# Tuning a minibinder against the exodeoxyribonuclease 7 small subunit

The target was the exodeoxyribonuclease 7 small subunit from a Clostridiales bacterium.

Target sequence: MAEKRKKEPEKMTFEEASARLEEIVNTLETGAEPLDKMLALYEEGTALLRRANALLSDAEARVQKVTPEGETVPFEG

Starting binder: SSSEEEERRLEEKKKLRERAEAQLDIAEELMRMLKRAERRERRRRERRRRRRRDDDDRRKQPKREQLIQALTQAFKEALKLLKEIAKLL

The two are predicted to dock like this:
């Protein structure tokens, strides 16, 4: 129970992912952890960054009122 | 007017996203390099008696400390960029 620090990235909001990422960065900056633990933190951090990026991409798609003038990629011509 | 502001916001978000994605790519490559360095260190511990030949390896591979620092910096920058994008939403 007391050791449940890991949250599933798929269930995090952007704010939760950001807060965890700040924790990870702070821990890495103090520099006291063994390499194995630092690698695990980097792996978690990468997943959280991808999650955060995906959440923002999804939010942008929902606010897509302005069509790019290029009318780009889906065009078959 | 407000149409110009919206275009500026969209352009800024695109630039920030490109930078964030570049930082993610850098972090992934640095993690691969760090894992290789850890694997090498583990093998050195298992093979205690090595004659001399480390000069070549040492020159081609960055030190672990430099990799850690670069990786942490990439994380900080990516997080900062993603937060700035969120402000613009």
């Amino acid at each position: 129970m007391a050791e449940k620090r890991k949250k599933e990235p798929e269930k995090m909001t952007f704010e939760e992912a950001s807060a965890r990422l700040e924790e990870i960065v702070n821990t890495l900056e103090t520099g006291a952890e063994p390499l194995d633990k630092m690698l695990a933190l980097y792996e978690e951090g990468t997943a959280l960054l991808r999650r955060a990026n995906a959440l923002l991409s999804d939010a942008e798609a929902r606010v897509q009122k302005v069509t790019p003038e290029g009318e780009t990629v889906p065009f078959e011509g | 007017s407000s149409s110009e502001e919206e275009e500026r916001r969209l352009e800024e978000k695109k630039k920030l996203r490109e930078r964030a994605e570049a930082q993610l790519d850098i972090a992934e490559e640095l993690m691969r390099m760090l894992k290789r360095a850890e694997r090498r260190e583990r093998r050195r511990r298992e093979r205690r008696r090595r004659r001399r030949r480390d000069d070549d390896d040492r020159r081609k591979q960055p030190k672990r400390e430099q990799l850690i620092q670069a990786l942490t910096q990439a994380f900080k920058e990516a997080l900062k960029l993603l937060k700035e994008i969120a402000k613009l939403l």

Every structure and binding outcome here was predicted, and none was measured.

## Leu24Arg and Glu38Thr

The Leu24Arg/Glu38Thr mutant's predicted affinity sank far below that of the starting design, which remained the running best. On the binder's first helix, Arg24 still lay against target Leu49, as leucine had, but brought a charge to that nonpolar contact. Thr38 kept target Leu35 and lost target Leu39. These modest changes did not readily explain so large a drop.

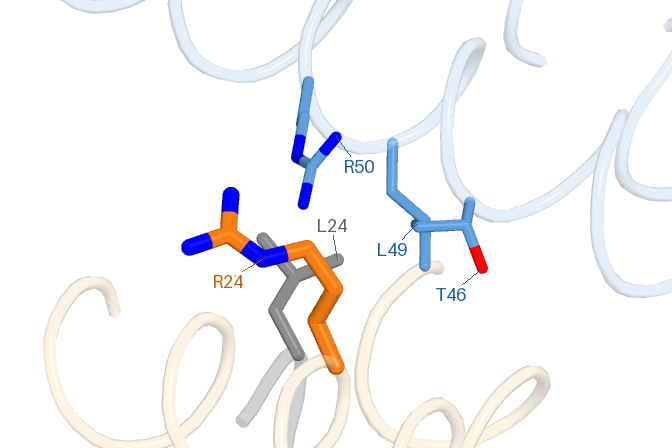
Leu24Arg beside target Thr46, Leu49 and Arg50, with the old side chain gray, the new one orange and target residues blue. The close-ups each come from a single predicted structure, whose polar contacts are dashed; some don't hold up in repeat predictions, and the text doesn't count them.

## Lys35Tyr and Glu38Lys

Set against the running best, Lys35Tyr with Glu38Lys was predicted to match it and was not kept. Tyr35 replaced a salt bridge to target Glu43 with a hydrogen bond, while Lys38 turned a like-charge encounter with target Asp36 into a salt bridge. Losing one ion pair and gaining another may have balanced out.

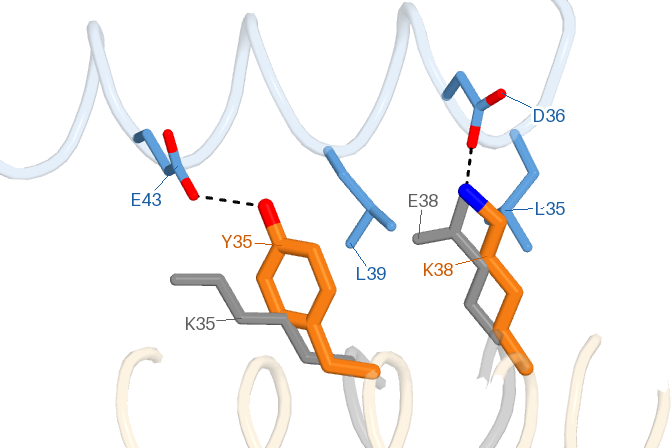
Lys35Tyr and Glu38Lys with target Leu35, Asp36, Leu39 and Glu43.

## Lys13Arg and Met31Leu

Introducing Lys13Arg and Met31Leu gave an improvement in predicted binding, and this mutant became the running best. Lys13 had only rested against target Glu60, whereas arginine added a salt bridge. Further along the first helix, Leu31 kept methionine's contacts with target Tyr42 and Glu43. Either the ion pair or leucine's less flexible side chain could have helped, but they were not tested separately.

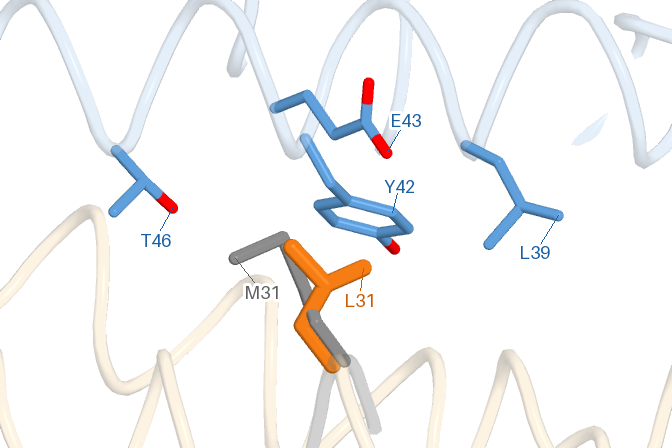
Met31Leu with target Leu39, Tyr42, Glu43 and Thr46.

## Leu24Lys and Glu28Lys

Under Leu24Lys and Glu28Lys, modelled binding was impaired, so both were dropped. Leu24 had packed against target Leu49 and Arg50, but lysine only grazed target Arg50 and Asn53. Lys28 gave up glutamate's salt bridge to Arg50 and most of its contact with target Thr46. Placing two more positive charges near a target arginine plausibly caused repulsion.

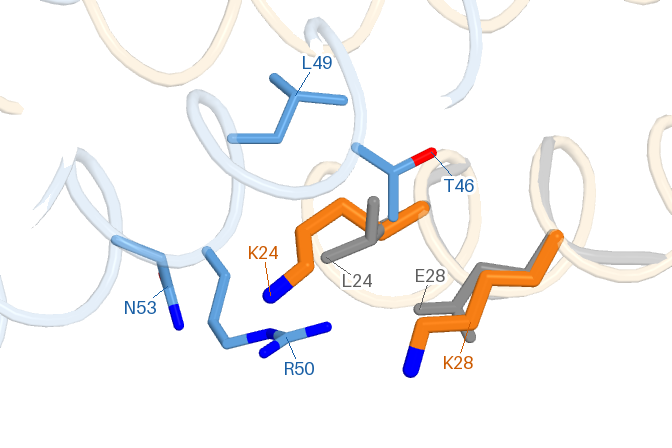
Leu24Lys and Glu28Lys with target Thr46, Leu49, Arg50 and Asn53.

## Leu10Asn and Glu28Gln

The Leu10Asn/Glu28Gln mutant's computed affinity stayed about level with the running best, which was retained. Leu10 had only brushed target Glu60 and Gln64, and Asn10 made no lasting contact. Gln28 stayed against target Thr46 without the salt bridge to target Arg50, suggesting that this ion pair was dispensable.

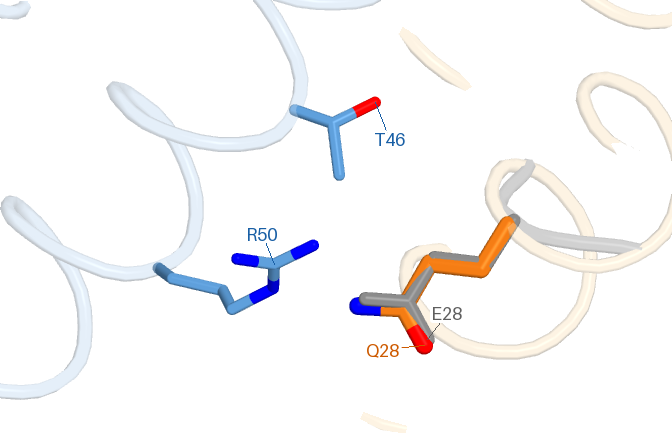
Glu28Gln with target Thr46 and Arg50.

## Arg17Tyr and Ala86Ile

Arg17Tyr with Ala86Ile was predicted to underperform the running best by a wide margin and was discarded. Arg17 had hydrogen-bonded to target Asn53 and formed a salt bridge with target Glu60. Tyrosine instead hydrogen-bonded to Glu60 and the backbone of target Leu56. On the second helix, Ile86 added Leu56 to alanine's contact with target Phe14. A rigid ring or a bulkier branched residue may have fitted poorly despite the new contacts.

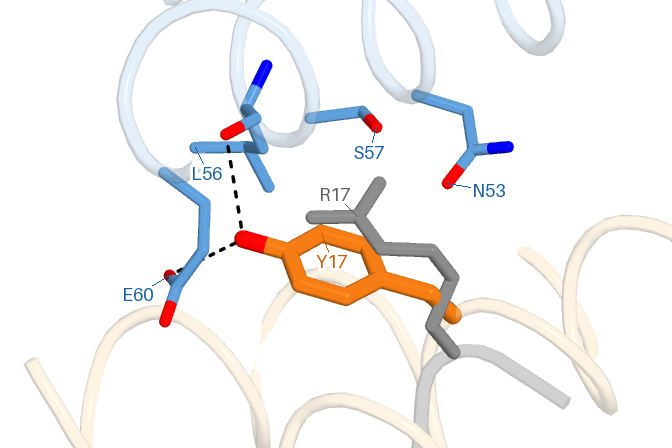
Arg17Tyr with target Asn53, Leu56, Ser57 and Glu60.

## Thr72Val and Leu82Phe

Introducing Thr72Val and Leu82Phe brought no real shift in predicted binding, and neither was kept. Valine, lacking a hydroxyl, traded threonine's hydrogen bond to target Tyr42 for packing against target Leu28, Glu29 and Tyr42. Phe82 retained leucine's target partners Phe14, Asn53 and Leu56 and added Leu49 and Ala52. The extra packing may have merely offset the lost polar contact.

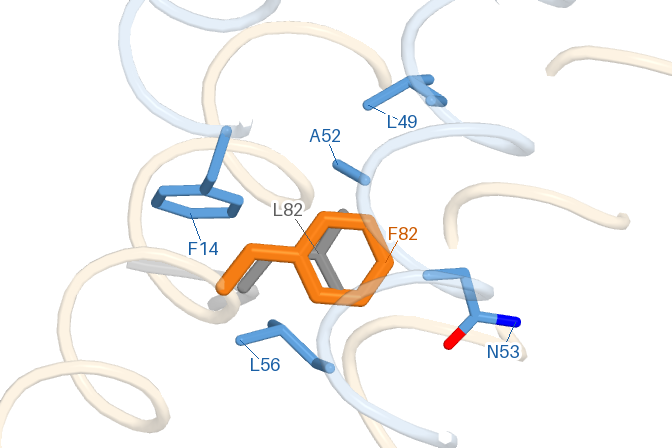
Leu82Phe with target Phe14, Leu49, Ala52, Asn53 and Leu56.

## Arg13Tyr and Arg17Leu

With Arg13Tyr and Arg17Leu, binding was predicted to weaken, so both arginines stayed. Tyr13 reached target Leu56, and Leu17 lay against target Ser57 and Glu60. However, both salt bridges to Glu60 vanished, along with the hydrogen bonds from position 17 to target Asn53. This acidic spot may have needed at least one positive partner.

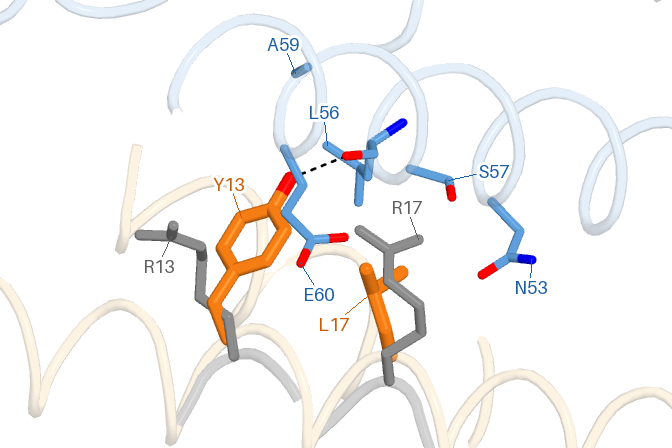
Arg13Tyr and Arg17Leu with target Asn53, Leu56, Ser57 and Glu60.

## Leu71Phe and Phe75Asn

The Leu71Phe/Phe75Asn mutant's expected affinity fell far below the running best, and the pair was rejected. On the second helix, Phe75 had spanned target Tyr42, Gly45 and Leu49, whereas asparagine reached only Leu49. Phe71 touched Tyr42 as leucine had, but binder residues 68 and 72 lost their hydrogen bonds to it. Glycine leaves a hollow on a helix, and a small polar residue probably filled it poorly, although Phe71 may also have contributed.

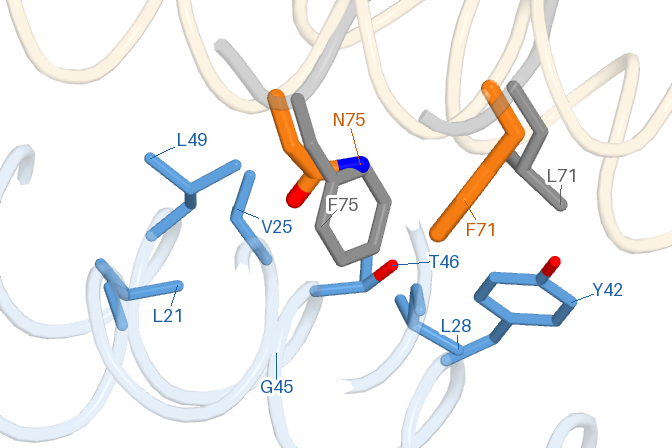
Leu71Phe and Phe75Asn with target residues including Tyr42, Gly45 and Leu49.

## Glu28Leu and Glu38Asp

Glu28Leu with Glu38Asp roughly matched the running best in the predictions and was not adopted. Leu28 lay against target Thr46 and Arg50, replacing the salt bridge with packing. The shorter Asp38 kept target Leu35, lost target Leu39 and sat near the like-charged target Asp36. These effects were presumably small or cancelled each other.

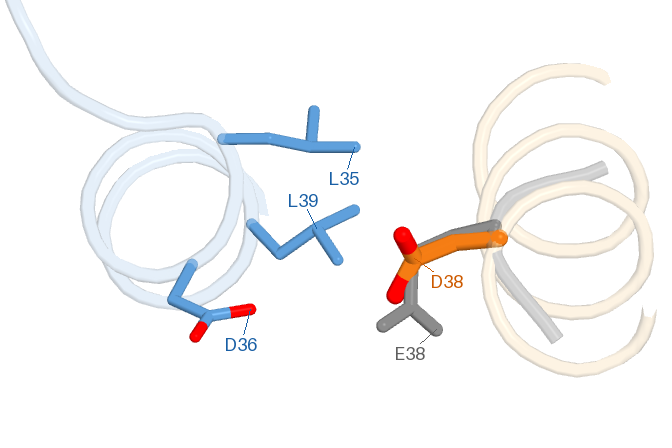
Glu38Asp with target Leu35, Asp36 and Leu39.

## Leu10Met and Leu24Lys

Introducing Leu10Met and Leu24Lys left computed binding about the same, and the running best stood. Met10 settled against target Gln64, which leucine had only skimmed, while Lys24 again lost target Leu49. Unless methionine masked a cost, lysine was tolerable at 24, hinting that the earlier double-lysine mutant had suffered from Glu28Lys or from the combined charges.

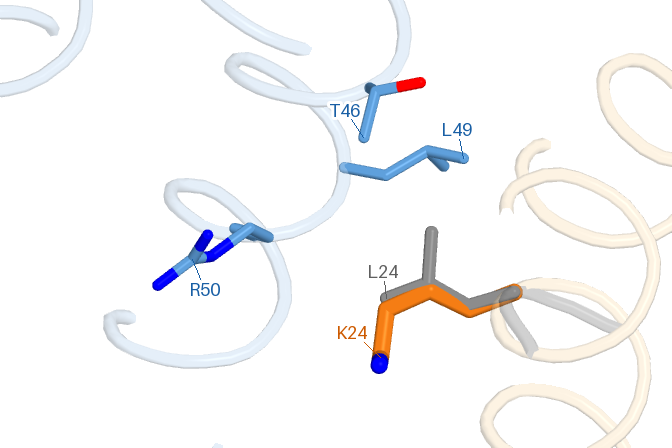
Leu24Lys with target Thr46, Leu49 and Arg50.

## Glu28Tyr and Ile68Met

Under Glu28Tyr and Ile68Met, predicted binding improved, and both joined Arg13 and Leu31 in the running best. Tyr28 packed against target Thr46 and Arg50 in place of the salt bridge. On the second helix, Met68 kept isoleucine's contact with target Met38 and its backbone hydrogen bond to target Tyr42, while adding packing against target Leu35 and Tyr42. Broader nonpolar coverage from either substitution could explain the gain, which came even though binder Arg13 lost hold of target Glu60.

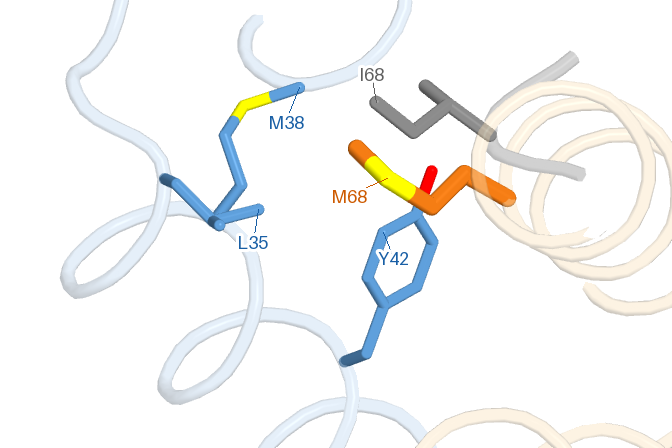
Ile68Met with target Leu35, Met38 and Tyr42.

## Ser2Met and Glu11Ala

The Ser2Met/Glu11Ala mutant's modelled affinity stayed close to the running best, and neither substitution was carried forward. Both positions lay early in the first helix and had no persistent target contact before or after, which probably explained the lack of effect.

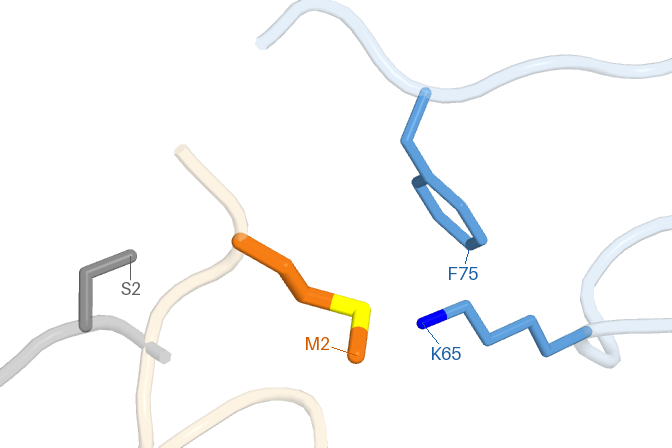
Ser2Met, with the old binder overlaid on the new pose and target Lys65 and Phe75 drawn.

## Leu71His and Lys76Phe

Compared with the running best, Leu71His with Lys76Phe was predicted to perform far worse and was dropped. His71 still met target Tyr42, but with a more polar side chain. Phe76 kept target Val25 and forfeited lysine's salt bridge to target Glu29. Between them, binder Phe75 lost target Tyr42 and Thr46, so either substitution may have unsettled the central packing.

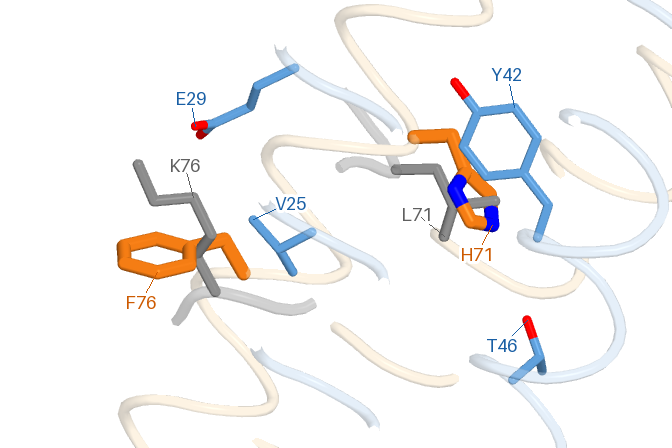
Leu71His and Lys76Phe with target Val25, Glu29, Tyr42 and Thr46.

## Lys35Arg and Arg42His

Introducing Lys35Arg and Arg42His produced no clear change in expected binding, leaving the running best in place. Arg35 preserved lysine's salt bridge to target Glu43, consistent with either positive residue serving there. Binder position 42 made no stable target contact as arginine or histidine.

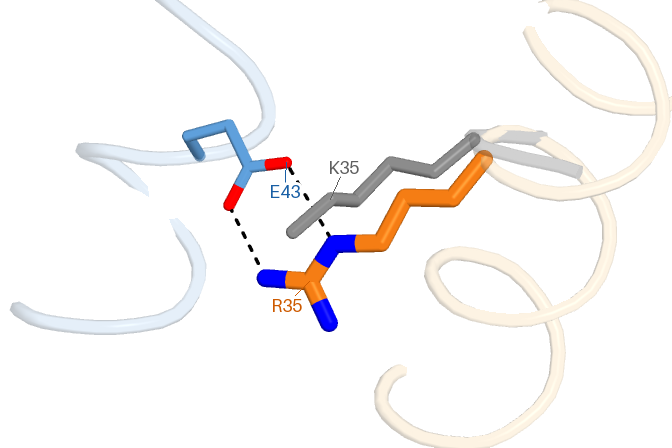
Lys35Arg with target Glu43.

## Arg17His and Lys83Glu

With Arg17His and Lys83Glu, predicted binding was roughly preserved, and neither was adopted. His17 exchanged arginine's bond to target Asn53 and salt bridge to target Glu60 for contact with target Leu56 and a hydrogen bond to Glu60. Binder Arg13 regained its own bridge to Glu60, perhaps compensating. Glu83 put a like charge beside target Glu22, suggesting that lysine's salt bridge there had contributed little.

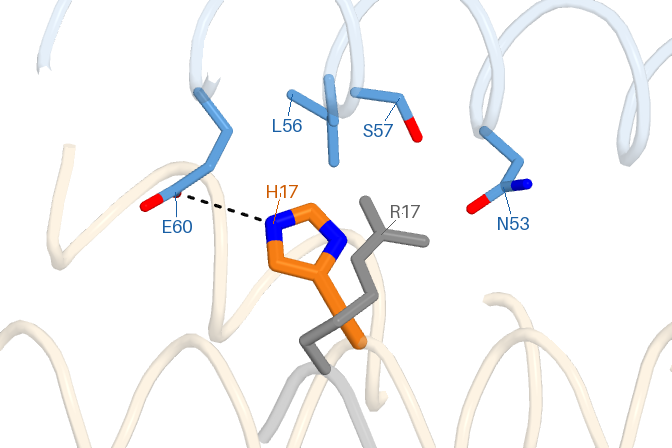
Arg17His with target Asn53, Leu56, Ser57 and Glu60.

## The final design

The overall best design carried Lys13Arg, Glu28Tyr, Met31Leu and Ile68Met. It was predicted to bind far better than the start, with a confidently modelled interface.

Final binder: SSSEEEERRLEERKKLRERAEAQLDIAYELLRMLKRAERRERRRRERRRRRRRDDDDRRKQPKREQLMQALTQAFKEALKLLKEIAKLL

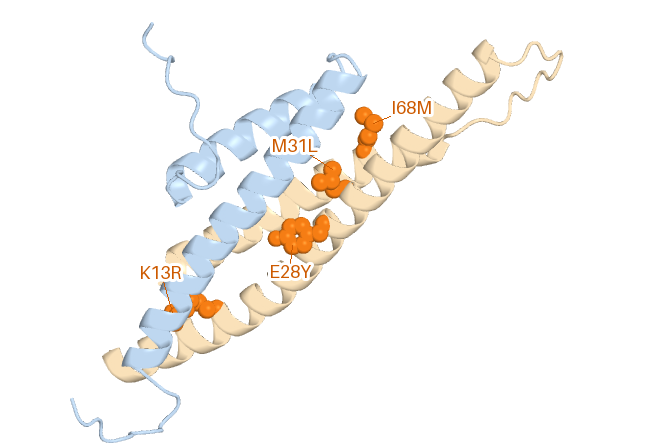
The final complex, with the target pale blue, the binder pale orange and the substituted side chains as orange spheres.

## What this target wants from a binder

The predictions favored a nonpolar core around target Tyr42, Gly45 and Leu49, covered by binder Leu24, Leu31, Met68, Leu71 and the aromatic Phe75. Binder Leu79, Leu82 and Ala86 extended that surface toward target Leu21 and Phe14. Facing target Thr46 and Arg50, position 28 accepted uncharged side chains, with tyrosine in the best design.

Around the core, the favored designs kept an arginine at 13 or 17 for target Glu60, and Lys76 for target Glu29. The salt bridges from binder positions 28, 35 and 83 appeared replaceable.

The predictions argued against positive charges at both 24 and 28, and against removing both arginines near Glu60. The largest predicted losses came with polar residues at 71 or 75, with Arg17Tyr/Ala86Ile and with Leu24Arg/Glu38Thr. Because every mutant carried two substitutions, preferences at single positions remained inferences.